Mutating a nanobody against an archaeal ribosomal RNA large subunit methyltransferase E

Target methyltransferase: MRKDFYFKKAKSQGYLARSIYKLFEVNKKYKLISPNSKVLDLGCSPGSWVQACLELNVKEIVGVDINEVKIEDKRFKFIKKDINKLDTKKLGKFDVVLSDLAPSTSGNKDLDVDRSINLSYTALKIAKKTLKPNGNFLVKVFQGSEFEELLKEIKKYFQFTKSYKPKSTRKSSKEIYIIAIKYIK

Starting nanobody: EVQLVESGGGLVQPGGSLTLSCAASGSTSSIFIMAWYRQAPGKKRELVAGITKYGITEYMDSVKGRFTISRDNAKNSVYLQMNSLRAEDTAVYYCAAAQLLPESGGDVPDYWGQGTLVTVSS

Here is the predicted structure of the unmutated complex.
């Protein structure tokens, strides 16, 4: 029967659902985010991972983005700021740092990969300043020639580091996640 | 189990407006996303707009600025306000709902309504 096949294709266009379920898939496997944890979400707009964290019953989530996020929940605090200008001294410490920083599509895949890598290094720098000992880090990156160097750099600071491509990710996507567990201060 | 019932479809002139409604009943506490899809004759079903229980929305490009999705969590209902309707908006519109379940993978809604026909014709 062809009906189920067409439903699957139609839904696969939904950014909102796919983004949320990617985090759930990762968290089911690696348990990065626990109830009552304090989470920092870098690049939180439009709020997909904030919502996922709220459903996971986090204690608090602080989201940082240059674009507005309209989520009204007492556990969510929003900072409208460029992450390159973020004053990490005022943030306190977190159990988990998430980075869903992706460049807007430029039409140039090599440029987008380079921007993704640079954003990932910025996210790591912030994580090193804001993670509690044994805290977890998740970063989305576009896979390219410099990916293995980024992975090796992250490995220096965590007890366990692995790359992971969620099953919900489109086959043509260069999107991949680096999972880093138990921050070594 | 969740049941979805659409209403508000009909015949409207180009430039006109309609409001679609969808009420969810049954085991509704697990519904995270509610959405509207549409299917025109001979075409694939496509996502029109979606909204989470926290109010975050997404729209297909061709309806941005013309359609507004809204949700009333207390009534387990979702609405689609359609303004400045065009002939190409003619389709059967389906309400859909998705739970936060690992098996769904985020690619397929868990529940579908029966559909309501919107015809935009002069």
């Amino acid at each position: 029967m062809r009906k189920d096949f067409y439903f699957k294709k139609a839904k696969s266009q939904g950014y909102l659902a796919r983004s949320i379920y990617k985090l759930f898939e990762v968290n089911k496997k690696y348990k990065l985010i626990s109830p009552n944890s304090k989470v920092l979400d870098l690049g939180c707009s439009p709020g997909s991972w904030v919502q996922a964290c709220l459903e996971l019953n986090v204690k608090e989530i602080v989201g940082v983005d240059i674009n507005e996020v309209k989520i009204e929940d007492k556990r969510f605090k929003f900072i409208k700021k460029d992450i390159n200008k973020l004053d990490t001294k005022k943030l306190g410490k977190f159990d988990v740092v998430l980075s869903d920083l992706a460049p807007s599509t430029s039409g140039n895949k090599d440029l987008d990969v380079d921007r993704s890598i640079n954003l990932s290094y910025t996210a790591l720098k912030i994580a090193k300043k804001t993670l509690k000992p044994n805290g977890n880090f998740l970063v989305k990156v576009f896979q390219g020639s410099e990916f293995e160097e980024l992975l090796k750099e992250i490995k220096k600071y965590f007890q366990f580091t692995k790359s992971y491509k969620p099953k919900s990710t489109r086959k043509s996507s260069k999107e991949i996640y680096i999972i880093a567990i138990k921050y070594i201060k | 189990e969740v049941q979805l019932v659409e209403s508000g479809g009909g015949l409207v002139q180009p430039g006109g407006s309609l409001t679609l409604s969808c009420a969810a009943s049954g085991s509704t506490s697990s519904i995270f996303i509610m959405a509207w899809y549409r299917q025109a004759p001979g075409k694939k079903r496509e996502l029109v707009a979606g909204i989470t229980k926290y109010g975050i929305t997404e729209y297909m490009d061709s309806v941005k600025g013309r359609f507004t999705i809204s949700r009333d969590n207390a009534k387990n209902s979702v609405y689609l306000q359609m303004n400045s309707l065009r002939a190409e908006d003619t389709a059967v519109y389906y309400c859909a709902a998705a739970q936060l379940l690992p098996e769904s993978g985020g690619d397929v809604p868990d529940y579908w309504g029966q559909g309501t026909l919107v015809t935009v014709s002069s």

The site is mostly helical, with nonpolar target residues Leu16, Ala17, Ile20, Tyr21 and Phe24 beside the target's polar Gln51 and Glu55. Numbering is sequential along each chain, with no antibody scheme, and residues belong to the binder unless marked as the target's. All structures and binding effects here are computed rather than measured. Each round mutates the reference, the best design so far.

1. Glu58 in CDR2 touches target Gly14 and Leu16 and hydrogen-bonds to the backbone of target Tyr15 and Leu16. Pro102 in CDR3 grazes target Lys28. Do E58M and P102Q weaken or strengthen binding? Result: They greatly weaken predicted binding. No reliable pose emerges, but methionine's inability to replace those hydrogen bonds may contribute.

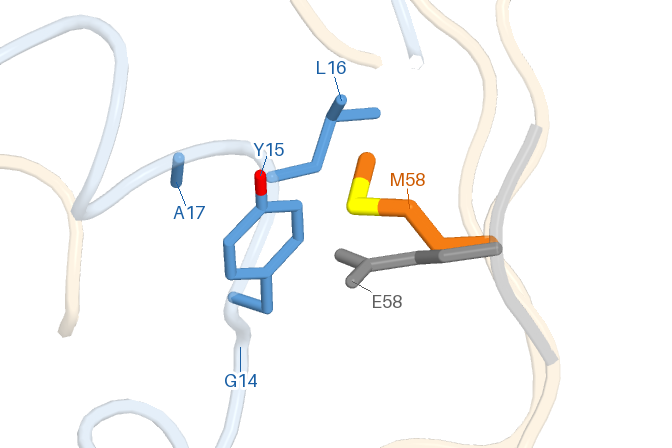
E58M laid onto the earlier pose near target Tyr15 and Leu16, with the old side chain gray, the new one orange and target residues blue. Each close-up shows one of several predicted models, with close polar atoms joined by dashes; a bond that most other predictions lack is treated as absent in the text.

2. Tyr54 in CDR2 contacts target Gln51, Leu54 and Glu55, hydrogen-bonding to the last. Val108 in CDR3 meets target Lys8 and Lys11. Would Y54F with V108I make a worse binder or a better one? Result: Far worse, by prediction. The binder cannot be placed confidently, so the cause stays open.

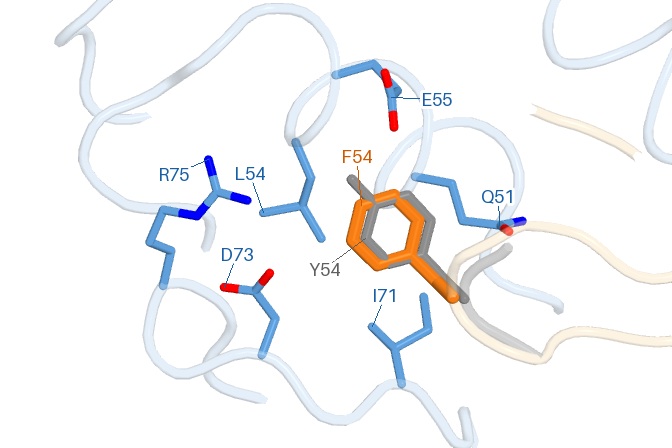
Y54F near target Gln51, Leu54 and Glu55.

3. Pro102 brushes target Lys28, and Val108 rests against target Lys8 and Lys11. Is binding lower or higher after P102D and V108Q? Result: Predicted binding is lower. The pose is again too uncertain to explain why, and the starting design remains the reference.

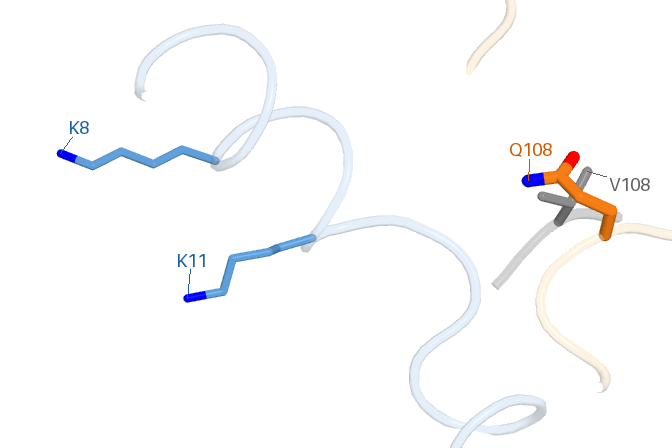
V108Q near target Lys8 and Lys11.

4. Val108 lies against target Lys8 and Lys11, while Pro109 just reaches the latter. Do V108I and P109R improve complementarity? Result: Yes, predicted binding improves greatly, and this becomes the reference. The pose shifts: Ile108 and CDR1's Phe32 now meet target Tyr21 and Phe24, while Arg109 has no stable partner. The Gly105 backbone gains a hydrogen bond to target Asn27, and the Gln99 backbone loses one to target Tyr21. Covering the aromatic rings with nonpolar side chains probably helps, though neither mutation can be credited alone.

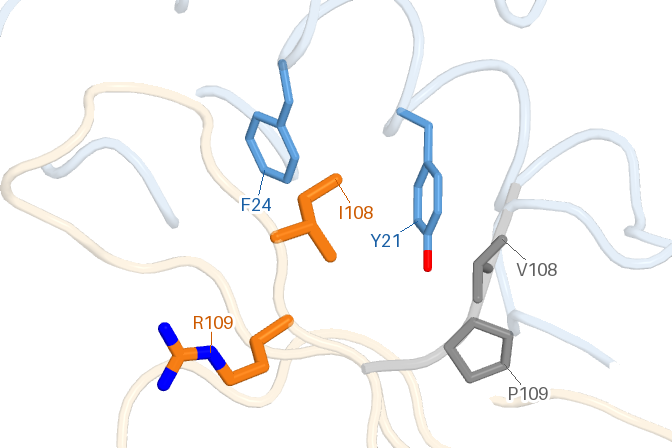
V108I and P109R near target Tyr21 and Phe24, with the old binder laid onto the new pose.

5. Lys53 in CDR2 forms a salt bridge with target Glu55, and Glu103 in CDR3 makes no lasting contact. What consequence do K53R and E103G have for binding? Result: Predicted binding becomes stronger, and both mutations join the reference. Arg53 keeps the bridge and Gly103 stays unengaged. Arginine can offer a carboxylate paired hydrogen bonds, but the contacts do not explain the gain.

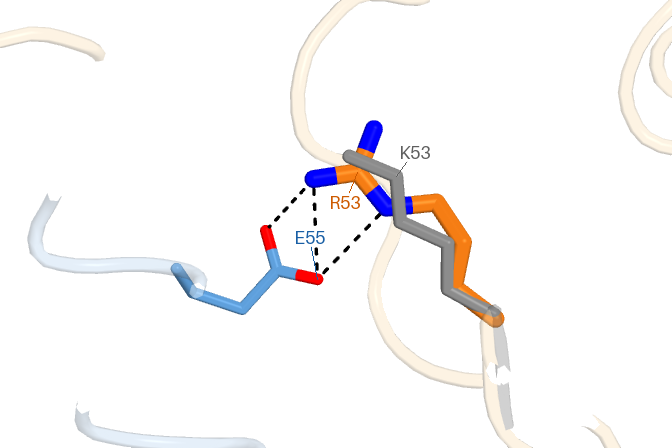
K53R beside target Glu55.

6. In CDR3, Gly106 skims target Phe24, Lys28 and Leu56, and Asp110 hydrogen-bonds to target Tyr21. Do G106A and D110I weaken or strengthen binding? Result: They sharply weaken modelled binding. Ala106 settles against target Phe24, but Ile110 only grazes target Lys3 and Tyr6. The hydrogen bond to target Tyr21 disappears, as does Gly105's to target Asn27, and these losses may outweigh the added packing.

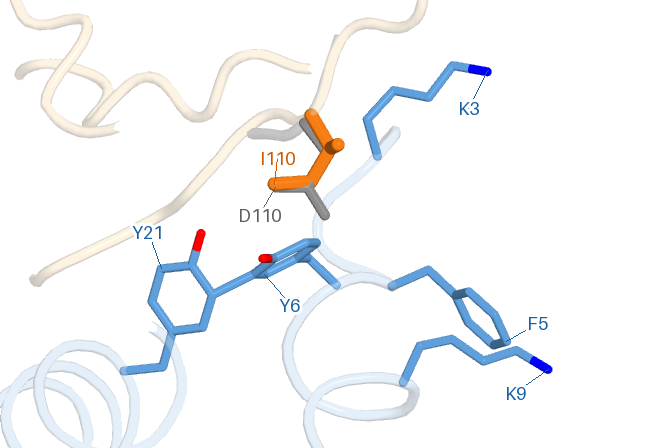
D110I near target Lys3, Tyr6 and Tyr21.

7. Arg53 pairs with target Glu55, while Ser104 in CDR3 has no regular partner. Would R53K with S104G make binding worse or better? Result: Much worse, as computed. Lys53 keeps the salt bridge and Gly104 stays free, yet Leu100 leaves target Leu56 and Gly105 loses its bond to target Asn27. Another glycine may loosen CDR3, though the loss of arginine could also matter.

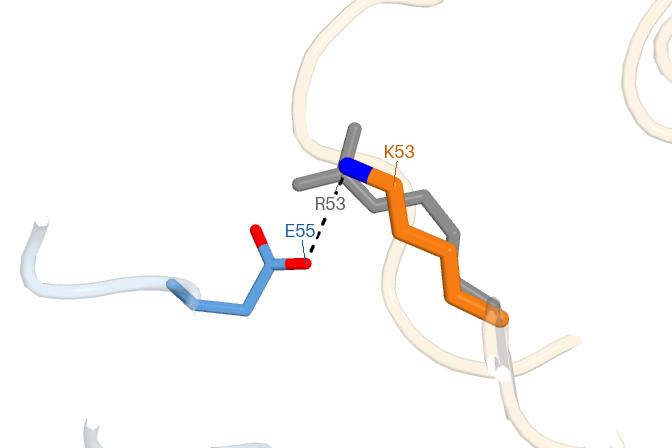
R53K beside target Glu55.

8. Ile33 in CDR1 sits on target Ala17, and Arg53 bridges to target Glu55. Is binding lower or higher after I33Q and R53K? Result: Predicted binding is far lower. The bridge survives, but Gln33 only brushes target Leu16, Ala17 and Tyr21, and Glu58 loses its hydrogen bonds to the target backbone. Despite small gains in contact elsewhere, a polar amide may suit this nonpolar patch poorly.

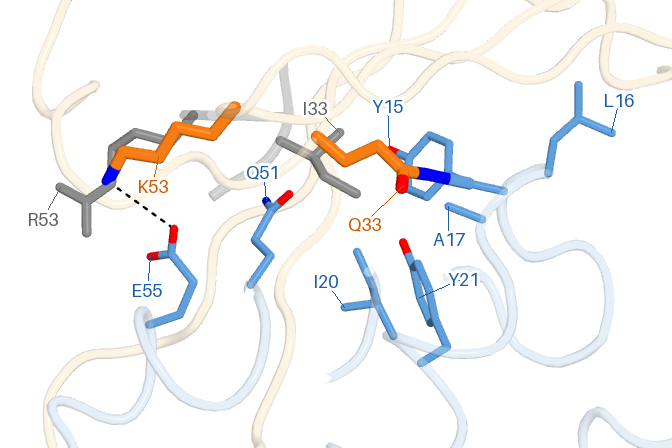
I33Q and R53K near target Leu16, Ala17 and Glu55.

9. Ile33 contacts target Ala17, and Gly106 lightly touches target Phe24, Lys28 and Leu56. Do I33L and G106L improve complementarity? Result: No, predicted binding worsens. Leu33 keeps its contact, and Leu106 presses against target Phe24, Asn27, Lys28 and Leu56. However, Leu100 loses target Leu56 and Gly105 loses its bond to target Asn27, suggesting that bulk at 106 displaces useful neighbours.

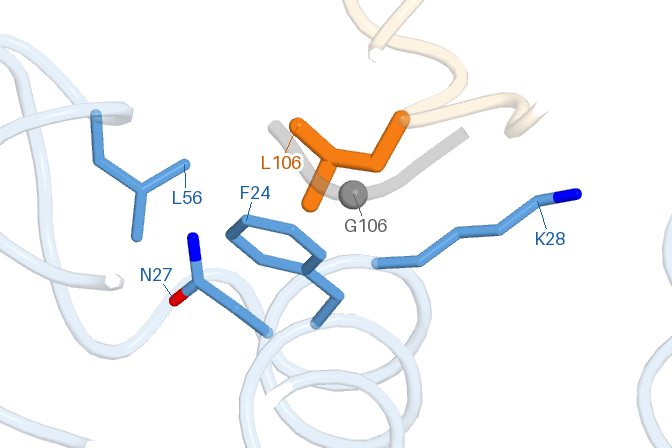
G106L near target Phe24, Asn27, Lys28 and Leu56.

10. Thr52 in CDR2 touches target Leu16 and hydrogen-bonds to target Gln51. Tyr54 now lies against target Gln51, Leu54, Ile71 and Asp73. What do T52D and Y54F do to binding? Result: Predicted binding becomes weaker. Asp52 still touches target Gln51 but loses the hydrogen bond and the leucine contact, while Phe54 no longer reaches target Asp73. Either mutation could be responsible.

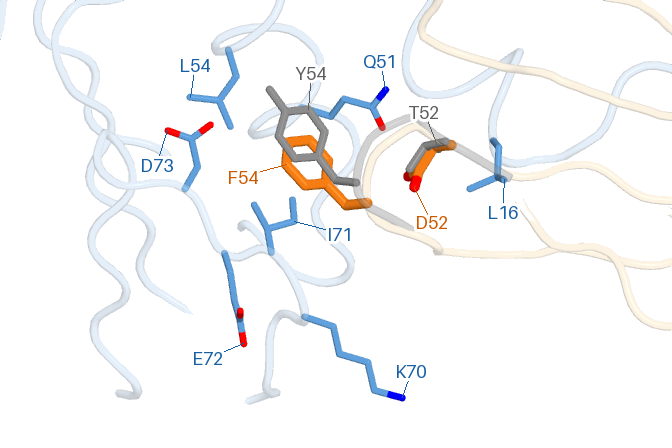
T52D and Y54F near target Leu16, Gln51 and Asp73.

11. Ser30 in CDR1 grazes target Glu55, and Arg109 has no persistent contact. Do S30H and R109W weaken or strengthen binding? Result: They are predicted to weaken it severely. No dependable pose is available to explain this, but positions with little direct contact evidently can matter.

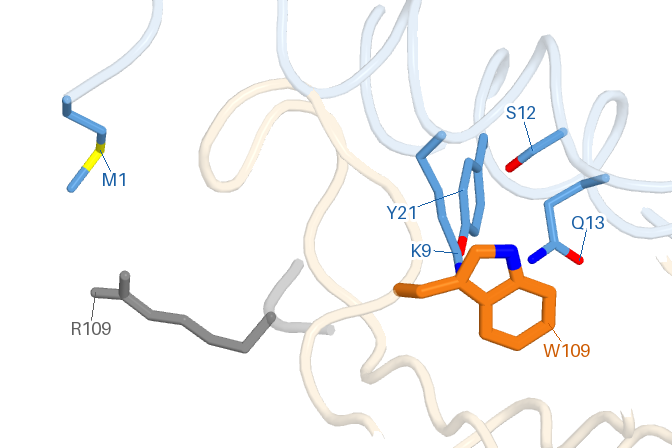
R109W laid onto the earlier pose near target Lys9, Gln13 and Tyr21.

12. Leu100 in CDR3 nestles against target Phe24, Glu55 and Leu56, and Asp110 hydrogen-bonds to target Tyr21. Would L100I with D110M make a worse binder or a better one? Result: Worse, by prediction. Ile100 keeps its nonpolar partners but loses target Glu55, and Met110 merely brushes target Phe5. As in round 6, the missing hydrogen bond is a plausible cost.

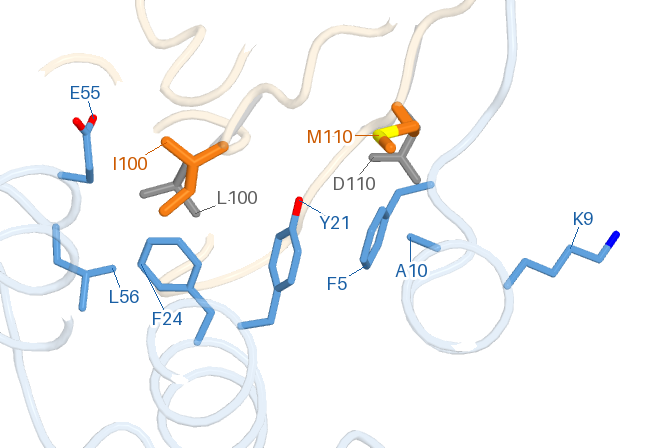
L100I and D110M near target Phe5, Tyr21, Phe24 and Leu56.

13. Thr52 meets target Leu16 and Gln51, and Arg53 pairs with target Glu55. Is binding lower or higher after T52Y and R53N? Result: Computed binding is lower. Tyr52 spreads over target Leu16, Ala17 and Ile20 and bonds to that alanine's backbone, but gives up target Gln51. Asn53 makes a hydrogen bond in place of the salt bridge. The new contacts apparently fail to repay these losses.

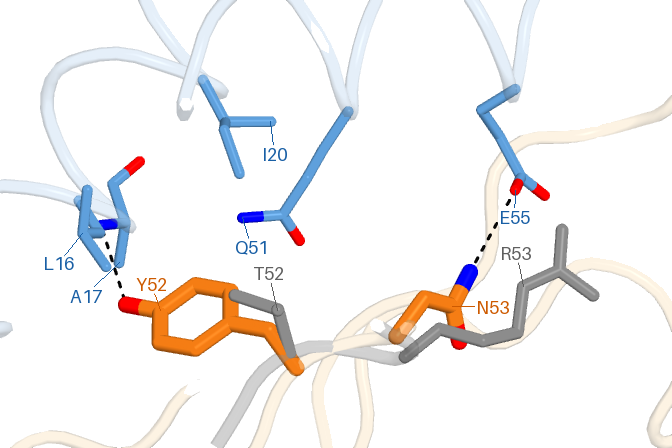
T52Y and R53N near target Ala17, Gln51 and Glu55.

14. Ile108 covers target Tyr21 and Phe24, and Asp110 hydrogen-bonds to the same tyrosine. Do I108V and D110E improve complementarity? Result: No, predicted binding is essentially unchanged, and the reference stays. Val108 reaches both rings, while Glu110 keeps the bond and also touches target Tyr6. Preserving the chemistry probably makes these size changes tolerable.

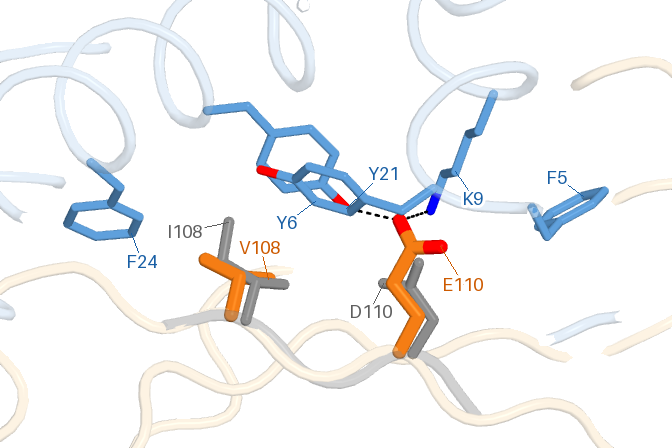
I108V and D110E near target Tyr6, Tyr21 and Phe24.

15. Thr52 touches target Leu16 and bonds to target Gln51, while Asp110 bonds to target Tyr21. What consequence do T52K and D110E have? Result: Modelled binding becomes weaker. Glu110 keeps its bond. Lys52 leaves target Gln51, touching target Ile20 and bonding to target Ser48 and the backbone of target Leu16. Ile33 loses target Ala17, and Ile56 loses target Leu16. Since Glu110 is tolerated in round 14, the long lysine is the likelier cause.

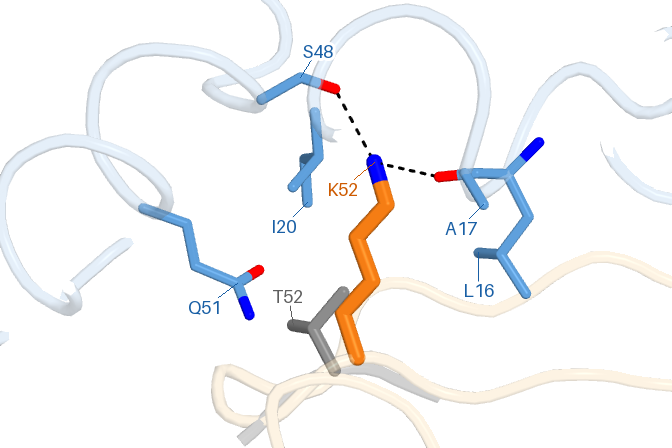
T52K near target Leu16, Ser48 and Gln51.

16. Ser30 skims target Glu55, and Phe32 fits among target Ile20, Tyr21, Phe24 and Glu55. Do S30R and F32W weaken or strengthen binding? Result: They greatly weaken predicted binding. Arg30 only grazes target Glu55 and Asn57. Trp32 keeps the same partners, but Ile33 loses target Ala17, so the larger ring may disturb the fit of CDR1.

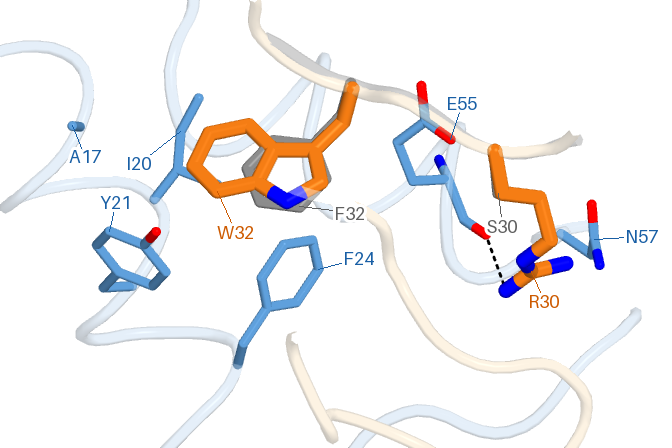
S30R and F32W near target Ile20, Tyr21, Phe24 and Glu55.

The best design is the reference from round 5, which carries K53R, E103G, V108I and P109R and is predicted to bind far better than the start.

Final nanobody: EVQLVESGGGLVQPGGSLTLSCAASGSTSSIFIMAWYRQAPGKKRELVAGITRYGITEYMDSVKGRFTISRDNAKNSVYLQMNSLRAEDTAVYYCAAAQLLPGSGGDIRDYWGQGTLVTVSS

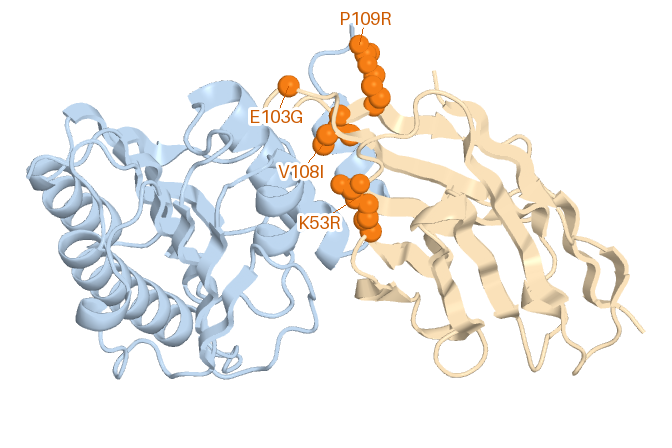
The final complex, with the target pale blue, the binder pale orange and side chains that differ from the start as orange spheres.

Against this target, the predictions favor a nonpolar centre. Phe32 and Ile108 cover target Tyr21 and Phe24, Leu100 spans target Phe24 and Leu56, Ile33 meets target Ala17, and Tyr54 and Ile56 reach target Ile71. Valine also appears acceptable at 108 in this pose.

Around that centre they favor matched polar groups: a small Thr52 for target Gln51, Arg53 for target Glu55, Glu58 for the backbone of target Tyr15 and Leu16, and a carboxylate at 110 for target Tyr21. CDR3 adds the Gly105 backbone bond to target Asn27 and a salt bridge, untested by mutation, from Asp107 to target Lys28.

The predictions disfavor bulky or charged residues at 52, a larger ring at 32, a polar residue at 33, a side chain at 106 and nonpolar replacements at 58 or 110, even where new contacts form. Because the mutations come in pairs, each of these preferences is an inference.